Researcher: The target is a DUF2384 domain-containing protein from unclassified Betaproteobacteria, possibly just one domain of it.

Target sequence: MNFDSMPAVLTHPIHADIGGSKVSLARLAELLALPRVPKAERDLPEIVARRVAPEAIYRLIDAGIAARYLEFIIPPRTLSHRKHRGERLTLDESDRAVRAARLLALADTIFGDHTKALVWLSAPASQFAGKSAFELMVSEAGARLVEEALLRVDEGYFA

Starting minibinder, 65 residues: NFEEELIELIEEILEIIKKIKKAAKSGSSSSKEEIMDLLDELEIALLDLKNLIELEKVLIEIQRQ

How does the binder sit?

Modeller: Every structure and binding change here is computed by a model, and none is measured. The binder lays its second helix along the target. At one end, its Met36, Asp37, Asp40, Glu41 and Glu43 meet a polar helical stretch containing the target's Arg77, Ser80, His81, Lys83 and His84. In the middle, binder Ile44 and Leu47 cover target Ile61, with Ile44 also against Tyr58. Binder Asp48 and Asn51 hydrogen-bond to the target's backbone, and binder Lys50 pairs with target Asp62. At the far end, the binder's Leu55 and Leu59 rest on target Val119, and its Val58 on Thr115.

Each mutant is compared with the parent, meaning the best design so far.

Researcher: I'm tempted to drop L55I from the panel. Would that mean missing a better binder?

Modeller: No, drop it; predicted binding declines. The binder's Leu55 rests against target Val119, whereas isoleucine only grazes Leu118. Both are hydrophobic, but isoleucine branches closer to the backbone, which probably puts its bulk in the wrong place.

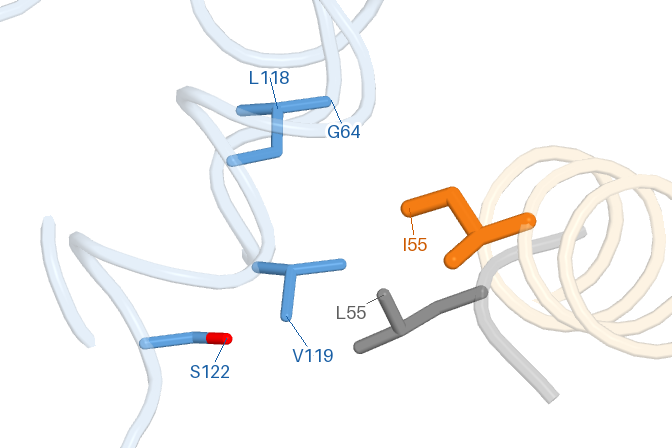
L55I near target Leu118 and Val119, with the old side chain gray, the new one orange and target residues blue. Here and below, any dashes link polar atoms that lie close in one sampled model; the text goes by what most predictions agree on, which may be fewer bonds.

Researcher: Up, down, or flat: predicted binding after D48E?

Modeller: Down, by a lot. The binder's Asp48 lies against target Ala67 and hydrogen-bonds to its backbone. Glutamate keeps both interactions and also touches Ala66, so the contacts don't explain the drop. Perhaps the longer side chain makes that bond only in a strained position.

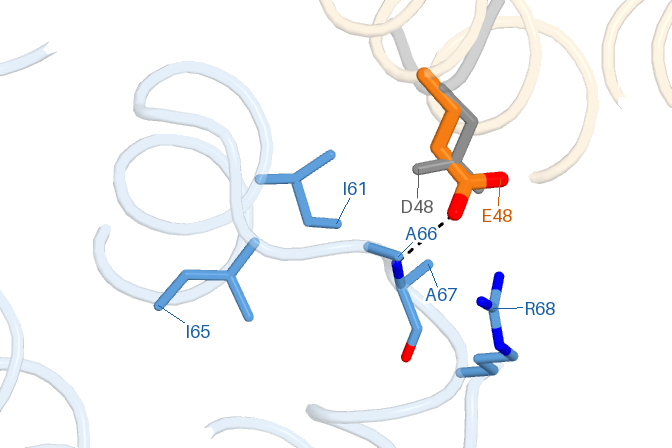
D48E beside target Ile65, Ala66 and Ala67.

Researcher: Is D40L good or bad for binding?

Modeller: Bad, in the prediction. The binder's Asp40 hydrogen-bonds to target Ser80 and His84 and forms a salt bridge with Lys83. Leucine touches those residues, but its side chain can't make such bonds, and binder Glu43 loses its own bridge to Lys83. New hydrogen bonds, from Leu40's backbone to target Tyr58 and from binder Asp37 to His84, apparently don't compensate.

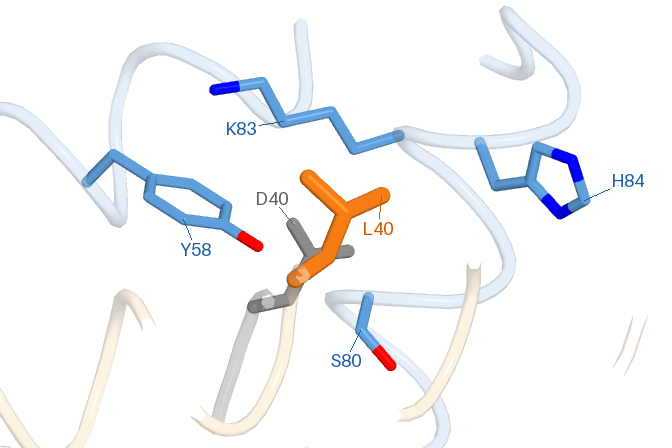
D40L with target Tyr58, Ser80, Lys83 and His84.

Researcher: Would I miss a better binder by skipping L55A?

Modeller: No, it's expected to bind less well. Alanine gives up leucine's contact with target Val119 and finds no lasting replacement, presumably because a methyl group is too short. The binder's Asn51 also comes away from target Gly64.

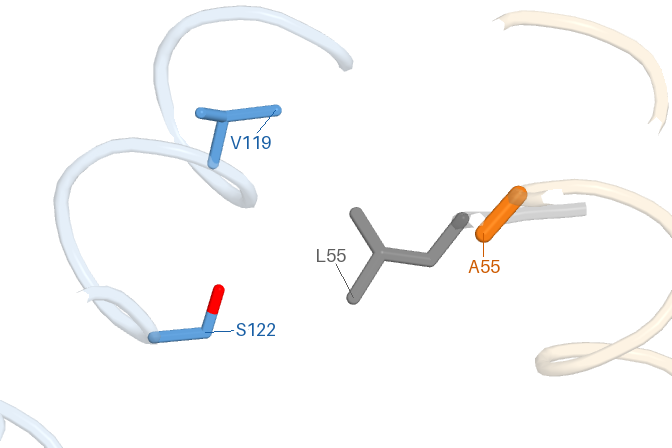
L55A opposite target Val119 and Ser122.

Researcher: Does L59I move binding up, down, or not at all?

Modeller: Predicted binding stays about flat. The binder's Leu59 sits against target Val119, and isoleucine only brushes it. That suggests close contact matters less at this edge position than at 55, one turn back. The parent keeps leucine.

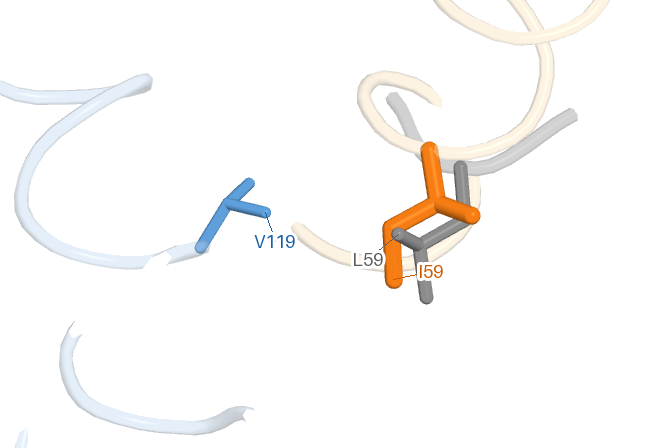
L59I next to target Val119.

Researcher: Good or bad for binding: D48V?

Modeller: Very bad, as modelled. Valine still touches target Ala67 but can't hydrogen-bond to its backbone. Elsewhere, binder Glu34 gains a salt bridge to target Arg77, and binder Glu41 settles against Pro76 and Arg77, without rescuing the mutant. Since glutamate keeps the backbone bond and also fares badly, I infer that this site needs aspartate's particular combination of length and polarity.

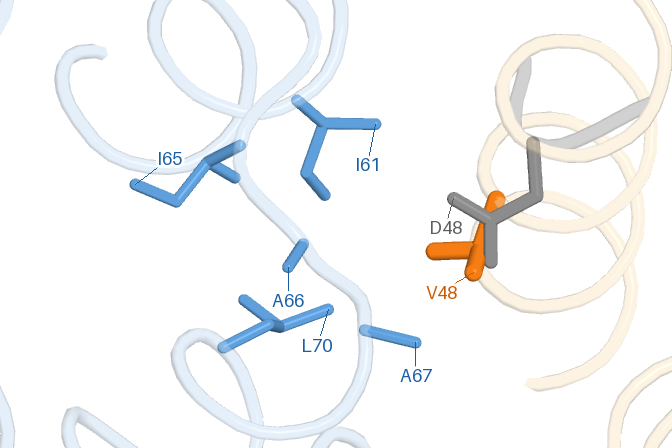
D48V with target Ile61, Ala66, Ala67 and Leu70.

Researcher: If I leave out L55R, am I passing up a better binder?

Modeller: No, computed binding falls. Arginine has plenty of length, yet it makes no consistent contact with the target. Its flexible, charged side chain seems a poor substitute for leucine against the nonpolar Val119.

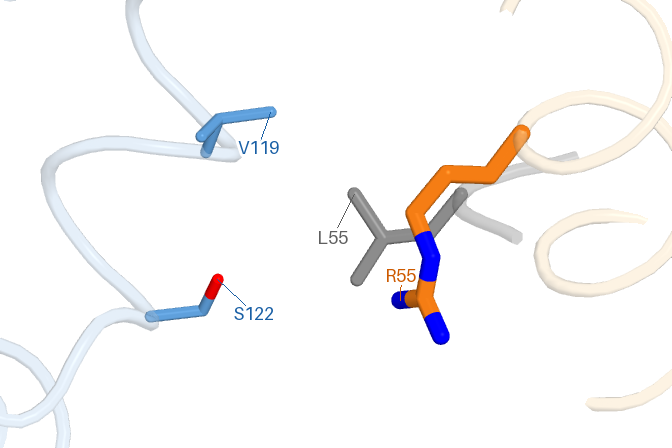
L55R opposite target Val119 and Ser122.

Researcher: Up, down, or flat after I44T?

Modeller: Roughly flat, by prediction. Threonine touches target Tyr58 and Ile61, just as the binder's Ile44 does. It is smaller and more polar but shares isoleucine's branching next to the backbone, which may be enough. Binder Glu43 loses its salt bridge to target Lys83 at no evident net cost. Ile44 stays in the parent.

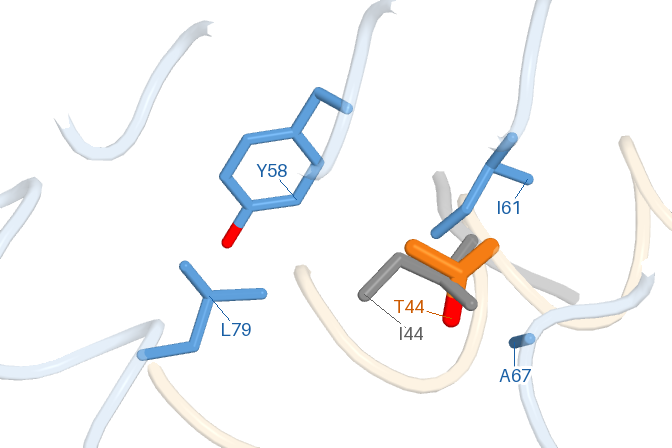
I44T among target Tyr58, Ile61, Ala67 and Leu79.

Researcher: Does N51V help or hurt?

Modeller: It hurts predicted binding. The binder's Asn51 hydrogen-bonds to the backbone of target Ile61 and lies against Gly64. Valine touches Gly64 and Asp62 but has no amide to make that bond, which is the likely cost. Elsewhere, binder Leu55 gains contact with target Leu118, while binder Asp37 loses its hydrogen bond to His81.

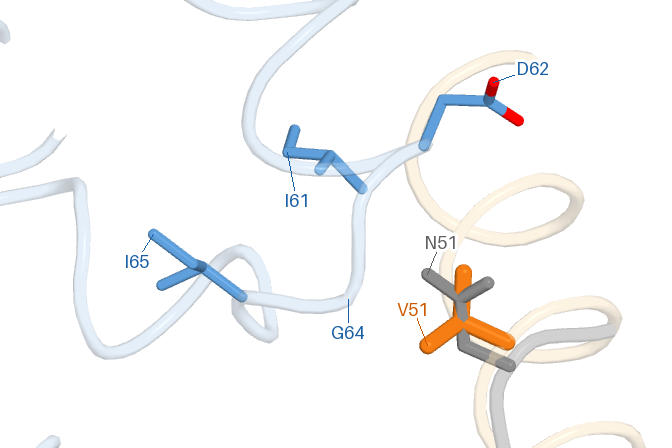
N51V beside target Ile61, Asp62 and Gly64.

Researcher: I'm inclined to cut L55T. Would I lose a better binder?

Modeller: No, cut it; modelled binding weakens. Threonine doesn't maintain contact with target Val119 or any other target residue. Being short and partly polar, it probably can't supply the hydrophobic surface that leucine presents.

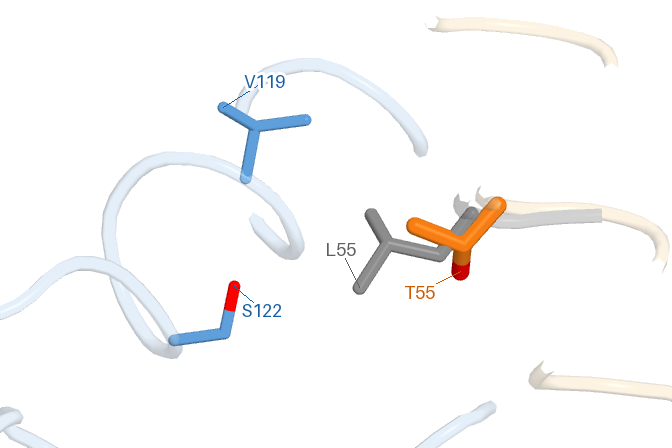
L55T opposite target Val119 and Ser122.

Researcher: Which way does binding go with L55Q?

Modeller: Down, in the model. Glutamine trades the Val119 contact for a hydrogen bond to the backbone of target Gly64, apparently a poor exchange. Taken with the other swaps at 55, this suggests that leucine's reach, shape and nonpolar character all matter.

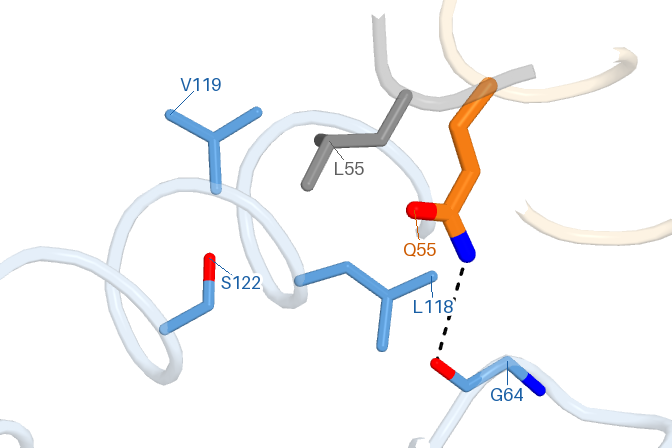
L55Q with target Gly64, Leu118 and Val119.

Researcher: Good or bad for binding: L47F?

Modeller: Bad, by the calculation. Phenylalanine keeps the contact that the binder's Leu47 makes with target Ile61 and extends to Asp62. No lost contact explains the decline, though a rigid ring may fit this central spot less comfortably.

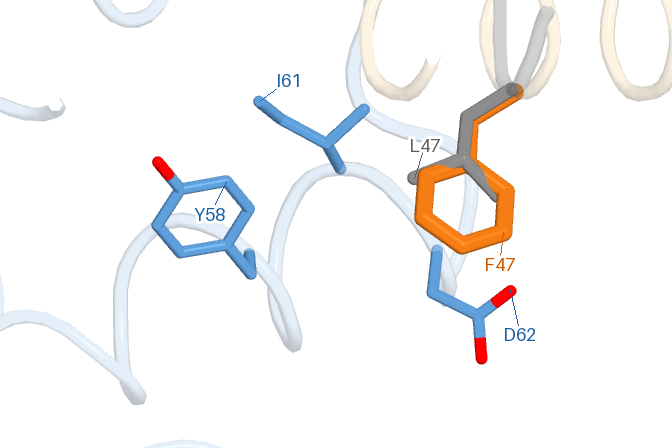
L47F against target Tyr58, Ile61 and Asp62.

Researcher: Would dropping D40N cost me a better binder?

Modeller: No, its predicted binding is weaker. Asparagine is nearly the size of the binder's Asp40 but carries no charge. It keeps only a contact with target Ser80, losing the Lys83 salt bridge and the hydrogen bonds to Ser80 and His84. Together with the leucine result, that points to a need for the carboxylate.

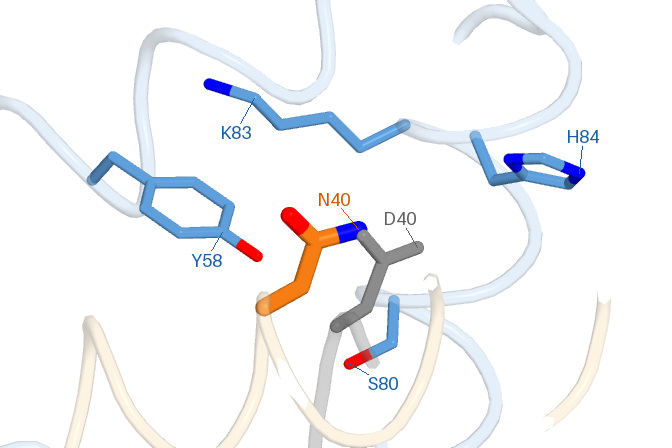
D40N facing target Ser80, Lys83 and His84.

Researcher: Up, down, or flat: binding after D37F?

Modeller: Up, in the prediction, so this mutant becomes the parent. The binder's Asp37 touches target Arg77 and hydrogen-bonds to Ser80 and His81. Phenylalanine gives up those bonds and lies against Arg77 and Ser80, while binder Glu34 gains a salt bridge to Arg77. Exposed hydrogen bonds often add little because water competes for them, and a ring can sit well along an arginine. The gain may come from the ring, the new bridge, or both.

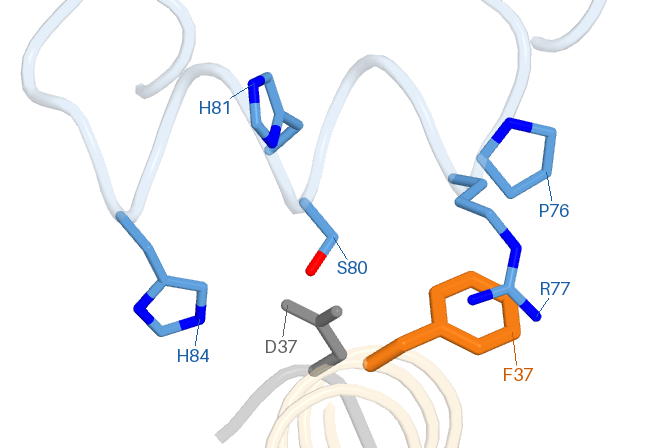
D37F with target Pro76, Arg77, Ser80 and His81.

Researcher: On that parent, is E34W good or bad?

Modeller: Very bad for predicted binding. Tryptophan removes the charge that binder Glu34 uses to pair with target Arg77. The model can't place this mutant on the target reliably, so I can't describe its new contacts. The lost salt bridge and the added bulk are both plausible causes.

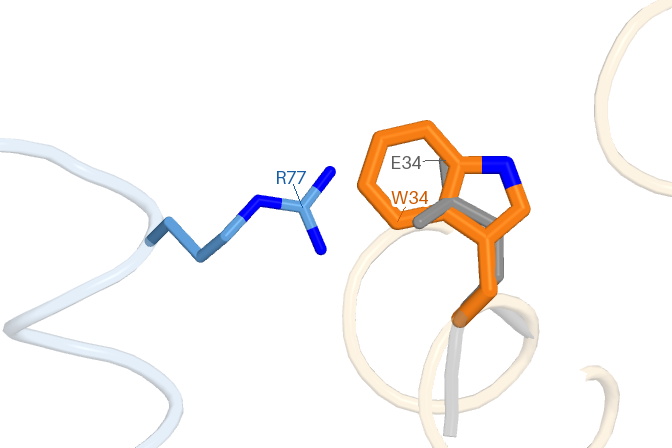
E34W near target Arg77, with the mutant laid onto the parent's pose.

Researcher: I'm tempted to drop I44L. Would that mean missing a better binder?

Modeller: No, drop it; expected binding declines. Leucine keeps the contact with target Tyr58 but loses Ile61. Threonine, on the earlier parent, touches both and holds about level. So branching next to the backbone seems more useful at binder position 44 than hydrophobicity alone.

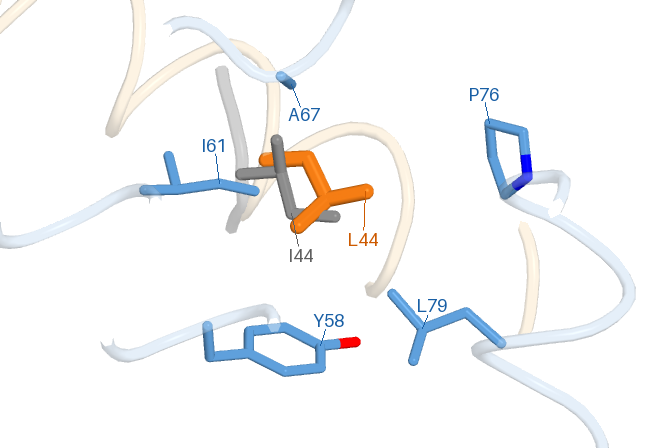
I44L among target Tyr58, Ile61, Pro76 and Leu79.

Researcher: With Phe37 in place, is L47F up, down, or flat?

Modeller: Down again, as computed. The ring touches target Ile61 and Asp62, where the parent's leucine touches Ile61. The contacts still offer no clear reason, but the same result on both parents suggests that leucine fits better.

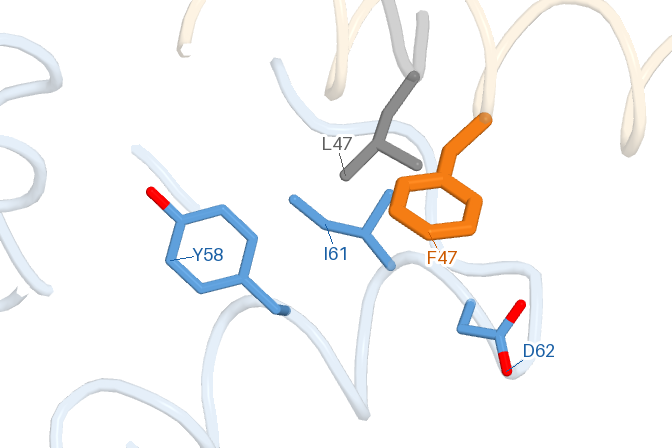
L47F in the Phe37 parent, beside target Tyr58, Ile61 and Asp62.

Researcher: Good or bad for binding: M36E?

Modeller: Good, by prediction, and the swap is kept. In the parent, the binder's Met36 only skims target Ser80 and His84. Glutamate rests against His84. No new hydrogen bond or salt bridge appears, so the gain may reflect closer contact, or an acidic group suiting a patch that holds histidine and lysine.

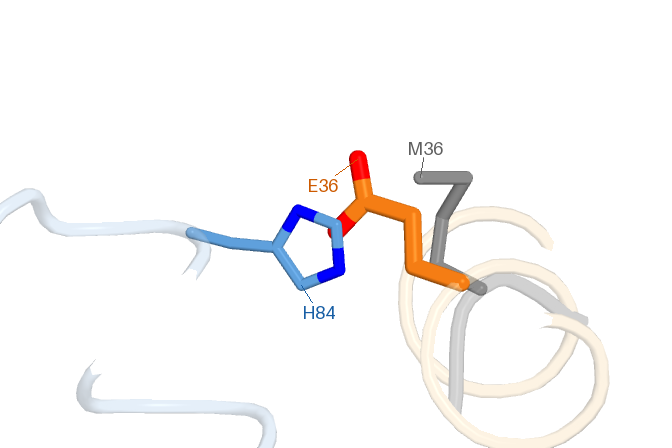
M36E next to target His84.

Researcher: Which design is best overall?

Modeller: The one carrying M36E/D37F. Its predicted binding is far better than the starting design's, and its interface is modelled with confidence. In this complex, binder Phe37 lies against target Pro76 and Arg77.

Final sequence: NFEEELIELIEEILEIIKKIKKAAKSGSSSSKEEIEFLLDELEIALLDLKNLIELEKVLIEIQRQ

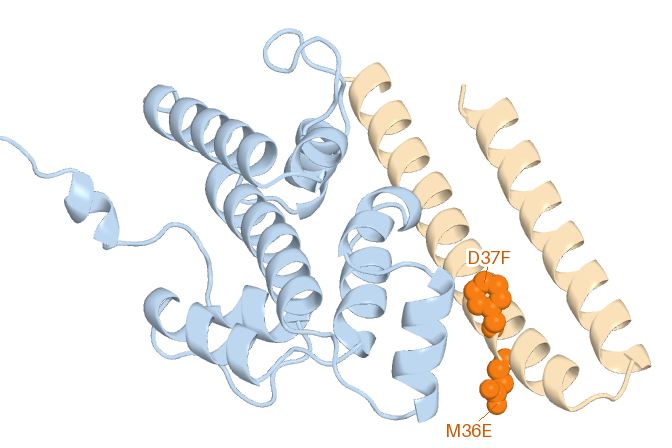
The final complex, with the target pale blue, the binder pale orange and the changed side chains, Glu36 and Phe37, as orange spheres.

Researcher: So what does this target want from a binder?

Modeller: At the polar end, the predictions favor acidic side chains around an aromatic one. The binder's Glu34 pairs with target Arg77, its Glu36 meets His84, and its Asp40 bonds to Ser80, Lys83 and His84. Its Phe37 covers Pro76 and Arg77.

In the middle, they favor a side chain branched next to the backbone at binder position 44, against target Tyr58 and Ile61, and leucine at 47. The binder's Asp48 and Asn51 supply short polar groups for the target backbone at Ala67 and Ile61. At the far end, the predictions favor leucine at 55 against target Val119, while 59 tolerates isoleucine. Binder Glu43, Lys50 and Val58 also make contacts, but no swap tests them directly.

The predictions argue against neutralizing Asp40, lengthening Asp48, or putting valine at 48 or 51. They also disfavor tryptophan at 34, leucine at 44, phenylalanine at 47, and every tested replacement for Leu55. Even a conservative swap can cost predicted binding here, so match each side chain's length and branching as carefully as its chemistry.